Antibody Fv designs against LptA

The target is the lipopolysaccharide transport protein LptA from Desulfurispira natronophila.

Target sequence: MLTYWVSATYANTVNRSTVESDHLEISAQTGESKFWGNVVFESPQYLLYSGYLLVKSQKDDGDRWQVKELHAWDEVRLLYEDKRGFSDELFYYHDEQIIELVGNARLVDNTGSMEAPLITIYEPTGEVVVKGDEHQRIRVIFED

Starting Fv, with heavy (HC) and light (LC) chains each numbered sequentially: VH: EVQLQESGPSLVKPSQTLSLTCSVTGDSNPYARSSWIRKFPGNKLEYMGYIKGKGNTEYHPSLKSRISITRDTSKNQYYLQLNSVTTEDTATYYCARRLLDYWGQGTSVTVSS VL: DIVLTQSPATLSVTPGDSVSLSCRASQSVELLLHWYQQKSHESPRLLIKYATRLQSGIPSRFSGSGSGTDFTLSINSVETEDFGMYFCQQVGGFPYTFGGGTKLEIK

This is the structural model for those sequences.
Amino acid sequence: MLTYWVSATYANTVNRSTVESDHLEISAQTGESKFWGNVVFESPQYLLYSGYLLVKSQKDDGDRWQVKELHAWDEVRLLYEDKRGFSDELFYYHDEQIIELVGNARLVDNTGSMEAPLITIYEPTGEVVVKGDEHQRIRVIFED
Amino acid sequence: EVQLQESGPSLVKPSQTLSLTCSVTGDSNPYARSSWIRKFPGNKLEYMGYIKGKGNTEYHPSLKSRISITRDTSKNQYYLQLNSVTTEDTATYYCARRLLDYWGQGTSVTVSS
Amino acid sequence: DIVLTQSPATLSVTPGDSVSLSCRASQSVELLLHWYQQKSHESPRLLIKYATRLQSGIPSRFSGSGSGTDFTLSINSVETEDFGMYFCQQVGGFPYTFGGGTKLEIK
Repeated sequence: MLTYWVSATYANTVNRSTVESDHLEISAQTGESKFWGNVVFESPQYLLYSGYLLVKSQKDDGDRWQVKELHAWDEVRLLYEDKRGFSDELFYYHDEQIIELVGNARLVDNTGSMEAPLITIYEPTGEVVVKGDEHQRIRVIFED
Repeated sequence: EVQLQESGPSLVKPSQTLSLTCSVTGDSNPYARSSWIRKFPGNKLEYMGYIKGKGNTEYHPSLKSRISITRDTSKNQYYLQLNSVTTEDTATYYCARRLLDYWGQGTSVTVSS
Repeated sequence: DIVLTQSPATLSVTPGDSVSLSCRASQSVELLLHWYQQKSHESPRLLIKYATRLQSGIPSRFSGSGSGTDFTLSINSVETEDFGMYFCQQVGGFPYTFGGGTKLEIK
């Protein structure tokens, strides 16, 4: 029986991050890593589940790989503190310290939920910015 | 390494205000979720509330009328005020950060005449 | 409020035994459940986050399982340092709540 188990570790500002998946393809030319099949990305702050994940990384001054960008798609689910995020795609940009939930985005917590084509989370503050577009309006539900 | 330390009085009289300070070191994000939890005699834990982001607070409904959680991000400190205390507020008070993966040592507070 | 019921209240074991601790929620919290250890005269320590994810620095003999309303913390081959209180906590609905705890003690 052939069972794939793939794990990769990345250095980040505070702690390390890991990725688990059924499959991994690494480009030696670009340093990009594509994971697919039941992907789980874990950092100290959040968990990300998807069918596919592309990791773009760069070596830091200490010759360690650091995540610069993440692109996840196919059944994206984000667990971030007490929040649950859902979208068609997710983008993470390290230098901007933002997480974007793109396409049919939904963010749910104990105070309610919001739905939009784009939800942006600013990591340092936890601020959430929600934007509609010409095809989908913003919907917010407040709960007691 | 993130470290949290509670400070404040160990004895408070009924009807007075309990005021505690949590000092945080080793965490570069002063906006992180910052919580107060207490443990009653008999090992019962209660999540009292938090402050996060640009000052969003959430308080346990049973405490909502008499609790305040505030902070000073320039000092990386946050504070608990609990008004009109009774003997039922006797507990060990903890501050904690983020997913409660960082806890202070706890400070024992007794409310008695 | 979401009530978390932990069982058993006390579990007496010999070092080397493998044990399971139960936490049941009065309504679904999906994966938004955490496990903590608190030894005498210490602060709680996070063991498992999001039901199944082992916290960094925690020995691999600890594991978590479950989702929704039924959760289990497992300790494979209990060591003497593991004795103490174990609490589950839900963050699926505010107010966040803790279970009543399970005391793991030496037989």

All structures and binding changes here come from a computational model of the interface, not from measurement.

1. The first design combines HC Arg33Trp in CDR-H1 with LC Arg53Asn in CDR-L2, and ranks worse than the starting Fv. HC Arg33 originally forms salt bridges with target Glu81 and Asp82, while LC Arg53 pairs with target Glu20 and Glu42 and rests against Leu47. The variant cannot be placed reliably on LptA. Losing positive charge at two acidic patches is a likely cause, though the swaps cannot be judged separately. The starting Fv remains the parent sequence, the best so far and the base for the next design.

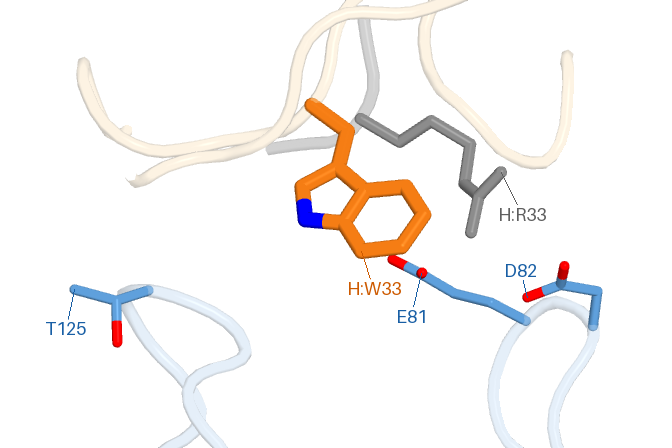
HC Arg33Trp overlaid on the parent pose, with the old side chain in gray, the new one in orange and target Glu81, Asp82 and Thr125 in blue. Dashes in these pictures mark polar contacts in a single prediction; the text counts only contacts that most of the models share.

2. HC Gly53Lys in CDR-H2 and LC Val91His in CDR-L3 together give a poorer predicted binder. The original residues only graze the target, at Thr125 and Asp82 respectively, and the new design has no dependable pose. Both swaps add bulk where there may be little room, and replacing glycine may also strain the loop. Neither is kept.

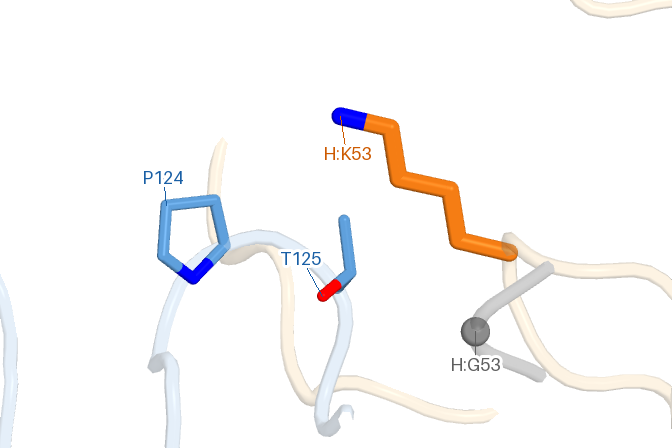
HC Gly53Lys overlaid on the parent pose, near target Pro124 and Thr125.

3. With LC Glu30Lys in CDR-L1, predicted affinity decreases. The glutamate lies against target Arg84 and forms a salt bridge with it. Lysine presumably turns that attraction into repulsion, although the variant's position is too uncertain to show its contacts. The parent sequence keeps its glutamate.

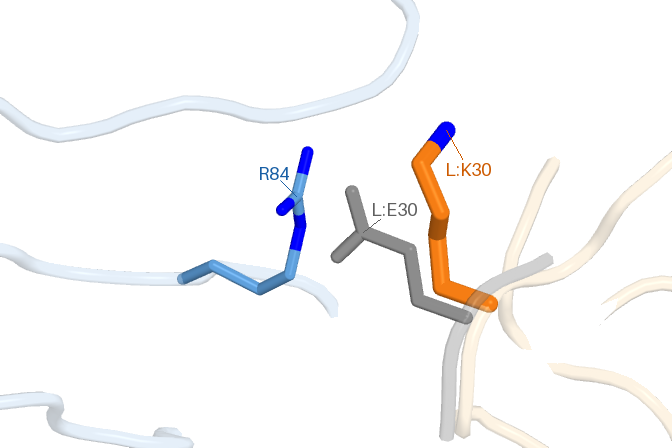
LC Glu30Lys beside target Arg84.

4. HC Lys52Phe in CDR-H2 scores below the parent sequence and is dropped. The lysine sits close to target Lys83, a pairing of like charges that is normally unfavorable. Phenylalanine removes the charge, yet the model finds no convincing pose. A large aromatic ring may be a poor match for this polar spot.

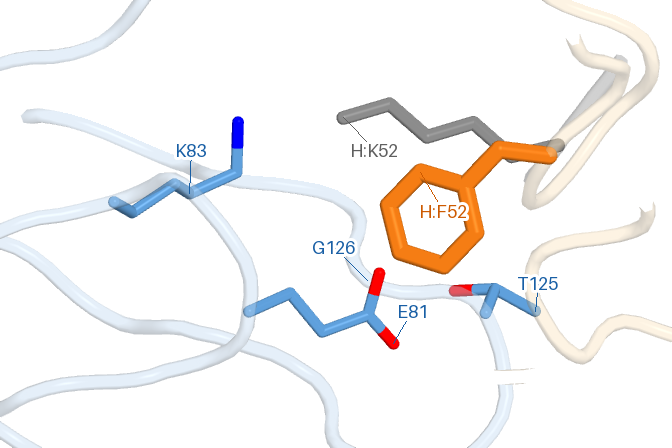
HC Lys52Phe with target Glu81, Lys83, Thr125 and Gly126.

5. Pairing HC Asn29Thr in CDR-H1 with the framework swap LC Lys49Asn is predicted to weaken binding. HC Asn29 touches target Pro124 and hydrogen-bonds to its backbone, and LC Lys49 makes a salt bridge with target Glu42. The new contacts are unresolved. Threonine may not reach the backbone and asparagine cannot supply the charge, so either swap could be responsible, and both are discarded.

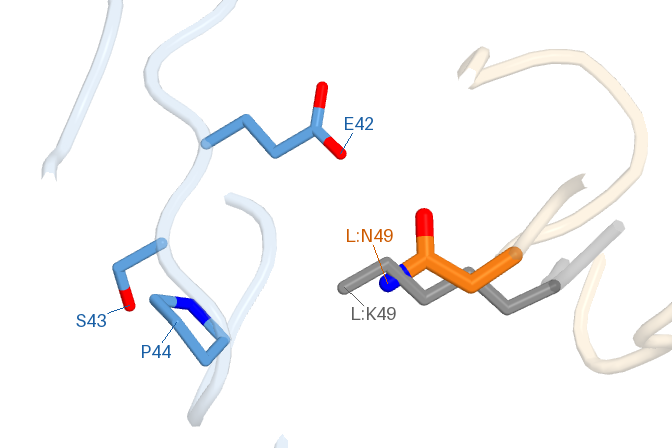
LC Lys49Asn with target Glu42, Ser43 and Pro44.

6. A design carrying HC Arg98Gln in CDR-H3 and LC Arg53Tyr ranks worse. HC Arg98 only brushes target Gln45, whereas LC Arg53 bridges target Glu20 and Glu42. Tyrosine could in principle still cover target Leu47, but it cannot form those ion pairs. This makes the LC swap the likelier cause, though the design neither isolates it nor docks reliably. The parent sequence stands.

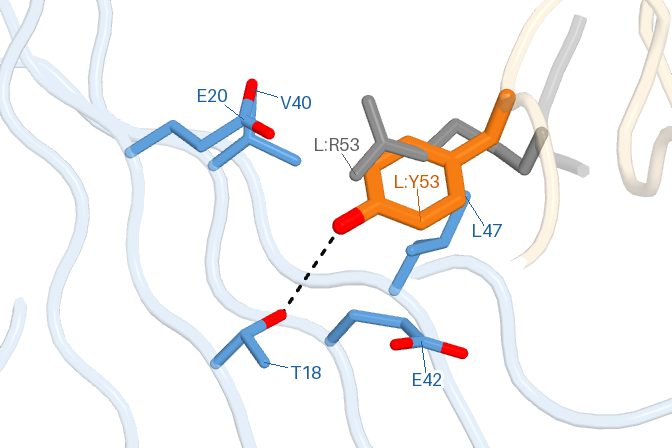
LC Arg53Tyr among target Thr18, Glu20, Val40, Glu42 and Leu47.

7. HC Asp101Ser in CDR-H3 yields a better predicted binder. Neither aspartate nor serine holds a steady contact with LptA, so the contacts do not explain the gain. Removing a negative charge may suit the largely acidic site, or it may alter how the loop sits. This design becomes the parent sequence.

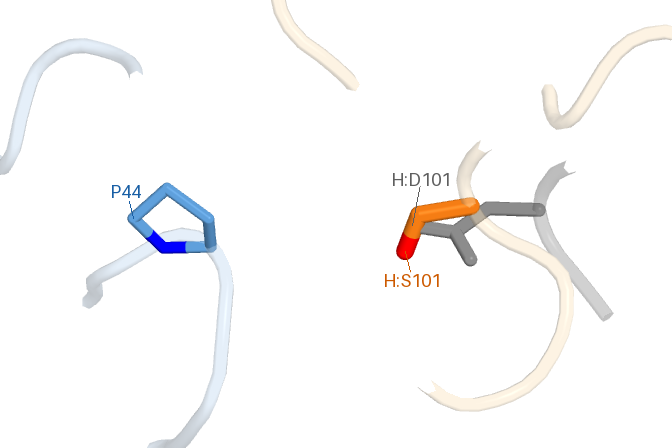
HC Asp101Ser shown with target Pro44.

8. HC Glu58Thr in CDR-H2 leaves predicted affinity about the same. The glutamate makes only a glancing contact with target Asn110, and threonine makes no consistent one. That contact appears to contribute little, and the swap is not carried forward.

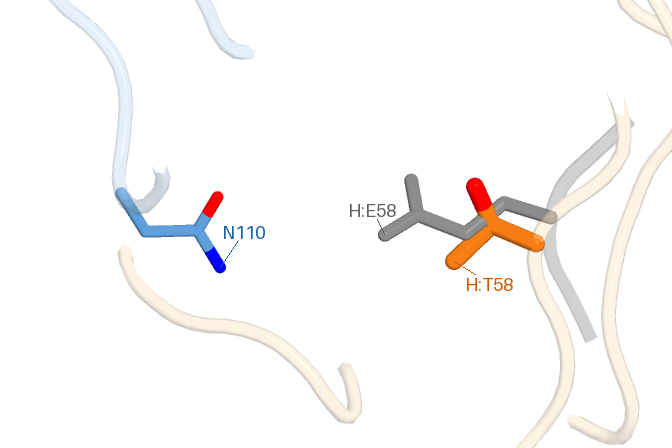
HC Glu58Thr shown with target Asn110.

9. Two neighboring CDR-L1 swaps, LC Glu30Ser and LC Leu31Phe, together score far below the parent sequence. There, LC Glu30 pairs with target Arg84 and LC Leu31 makes a hydrophobic contact with target Leu79. The variant has no well-defined placement. Serine gives up the charge and phenylalanine may crowd the leucine's site, but their shares of the loss are unknown. Both are dropped.

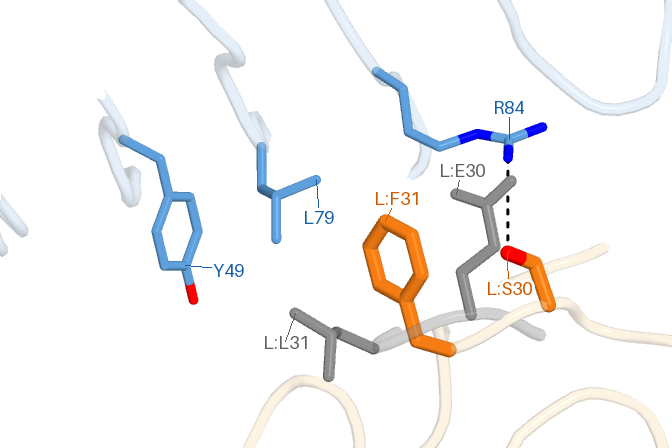
LC Leu31Phe and LC Glu30Ser with target Tyr49, Leu79 and Arg84.

10. HC Lys52Asn ranks far worse and is set aside. Asparagine removes the positive charge near target Lys83 without adding a bulky ring, yet the complex again cannot be modelled with confidence. With both a polar and an aromatic replacement ranking lower, simply neutralizing this position does not seem to help.

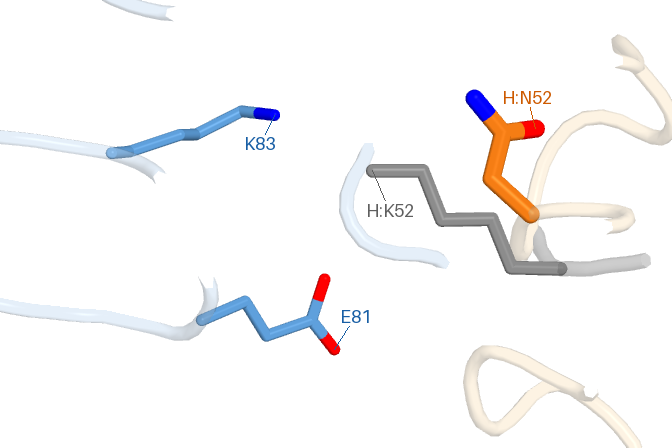
HC Lys52Asn with target Glu81 and Lys83.

11. LC Val91Ser scores about level with the parent sequence. Valine and serine both make only marginal contact with target Glu81 and Asp82, and the new hydroxyl gains no hydrogen bond to them. Either small side chain seems tolerated, and valine stays.

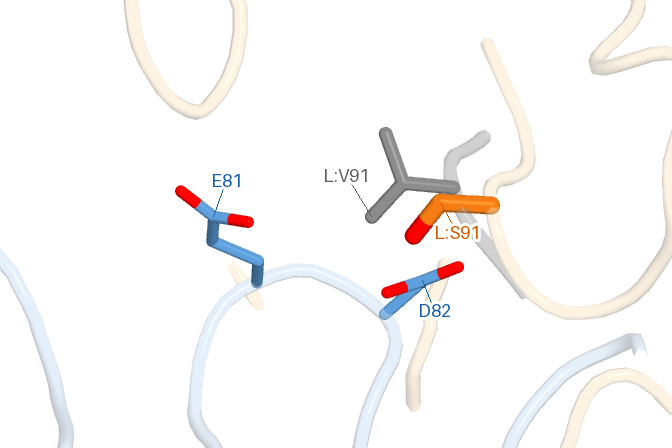
LC Val91Ser with target Glu81 and Asp82.

12. Predicted affinity decreases sharply with HC Arg33Ala. Alanine has neither the reach nor the charge to replace the salt bridges to target Glu81 and Asp82, and no trustworthy pose emerges. Because this swap is made alone, it supports what design 1 could only suggest: HC Arg33 probably anchors the Fv at this acidic loop. The arginine is retained.

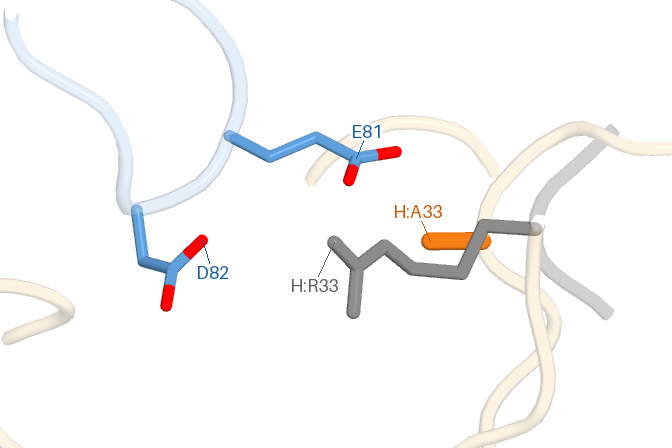
HC Arg33Ala with target Glu81 and Asp82.

13. LC Glu30Gln is a far poorer predicted binder, so the parent sequence is unchanged. Glutamine is close to glutamate in size and can still hydrogen-bond, but it cannot form the salt bridge to target Arg84, and the variant's pose is uncertain. Alongside the lysine swap in design 3, this points to negative charge as the feature that matters here.

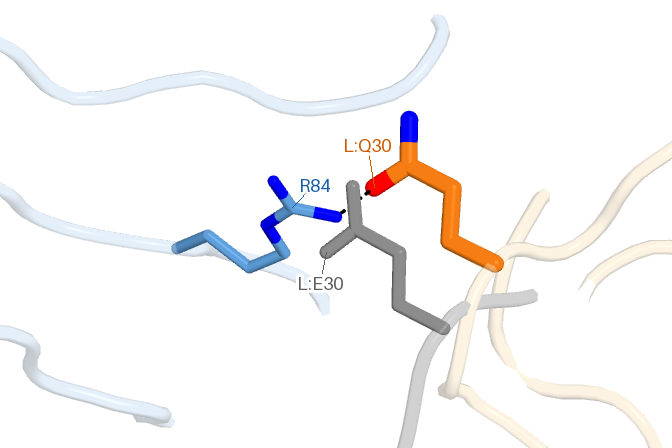
LC Glu30Gln beside target Arg84.

14. HC Lys52Glu is predicted to strengthen binding greatly, and the design becomes the parent sequence. An opposite charge now replaces the like charge near target Lys83. The glutamate hardly touches that lysine, so any attraction probably acts at a distance, something neither phenylalanine nor asparagine could offer. The pose also shifts: HC Arg98 gains a hydrogen bond to target Gln45, and the backbone of HC Leu99 gains one to target Glu81. Meanwhile HC Arg33 loses its salt bridge to target Glu81 and comes near Lys83, and LC Leu31 loses its packing against target Leu79. The gain may therefore reflect the whole rearrangement as well as the local charge.

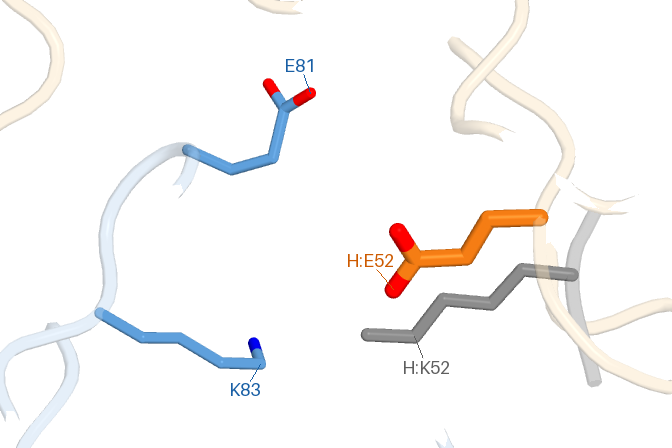
HC Lys52Glu with target Glu81 and Lys83.

15. LC Arg53Thr ranks worse than the parent sequence. The arginine pairs with target Glu20 and Glu42 while lying across Val40 and Leu47. Threonine keeps the contact with target Leu47 and adds a hydrogen bond to target Tyr49, but loses the rest. One hydrogen bond apparently does not make up for two salt bridges and some packing, which fits designs 1 and 6. The swap is not kept.

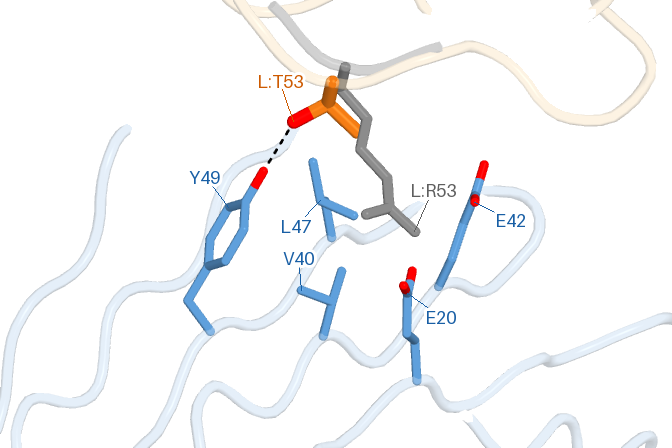
LC Arg53Thr among target Glu20, Val40, Glu42, Leu47 and Tyr49.

16. With HC Tyr102Gly in CDR-H3 and LC Phe94Leu in CDR-L3, predicted affinity increases. HC Tyr102 only skims target Pro44, and glycine has no steady contact. LC Leu94 packs against target Asn110, which the phenylalanine scarcely reaches in the parent sequence. Elsewhere, HC Arg33 regains its salt bridge to target Glu81, while HC Leu99 loses its backbone hydrogen bond to that residue. Leucine may fit better than the rigid ring, or glycine may let CDR-H3 adjust, but neither swap is tested alone. Both are carried forward.

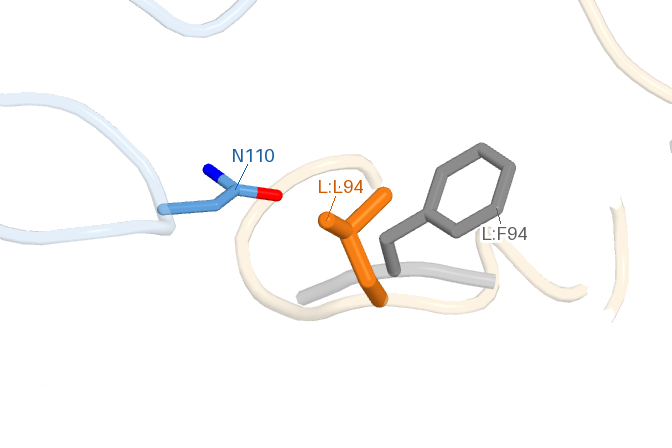
LC Phe94Leu beside target Asn110.

Design 16 is the best overall. It carries HC Lys52Glu, HC Asp101Ser, HC Tyr102Gly and LC Phe94Leu, ranks far better than the starting Fv, and has a confidently predicted interface.

Final sequence: VH: EVQLQESGPSLVKPSQTLSLTCSVTGDSNPYARSSWIRKFPGNKLEYMGYIEGKGNTEYHPSLKSRISITRDTSKNQYYLQLNSVTTEDTATYYCARRLLSGWGQGTSVTVSS VL: DIVLTQSPATLSVTPGDSVSLSCRASQSVELLLHWYQQKSHESPRLLIKYATRLQSGIPSRFSGSGSGTDFTLSINSVETEDFGMYFCQQVGGLPYTFGGGTKLEIK

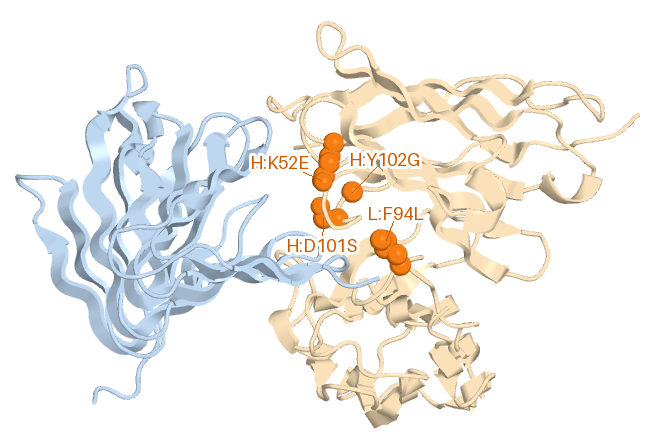
The final complex, with LptA in pale blue, the Fv in pale orange and the side chains that differ from the start as orange spheres.

Against this face of LptA, the predictions favor matched charges above all. Single swaps support arginine at HC 33 for target Glu81 and Asp82, arginine at LC 53 for target Glu20 and Glu42, and glutamate at LC 30 for target Arg84. At HC 52, near target Lys83, they favor glutamate over lysine, and lysine over either neutral residue tried. LC Lys49 and HC Lys54 add modelled salt bridges to target Glu42 and Glu127 respectively, though neither is probed alone.

Packing and hydrogen bonds surround these charges in the final model. HC Tyr31 covers target Pro124 and Thr125, LC Tyr50 covers target Leu47 and Leu79, and LC Tyr96 hydrogen-bonds to target Asp82, but none of these tyrosines is varied. HC Asn29 and HC Arg98 hydrogen-bond to the target's Pro124 backbone and Gln45 respectively. The predictions also favor serine over aspartate at HC 101, and leucine at LC 94 in combination with glycine at HC 102. They disfavor neutralizing or reversing the salt-bridging residues, even with a side chain of nearly the same shape.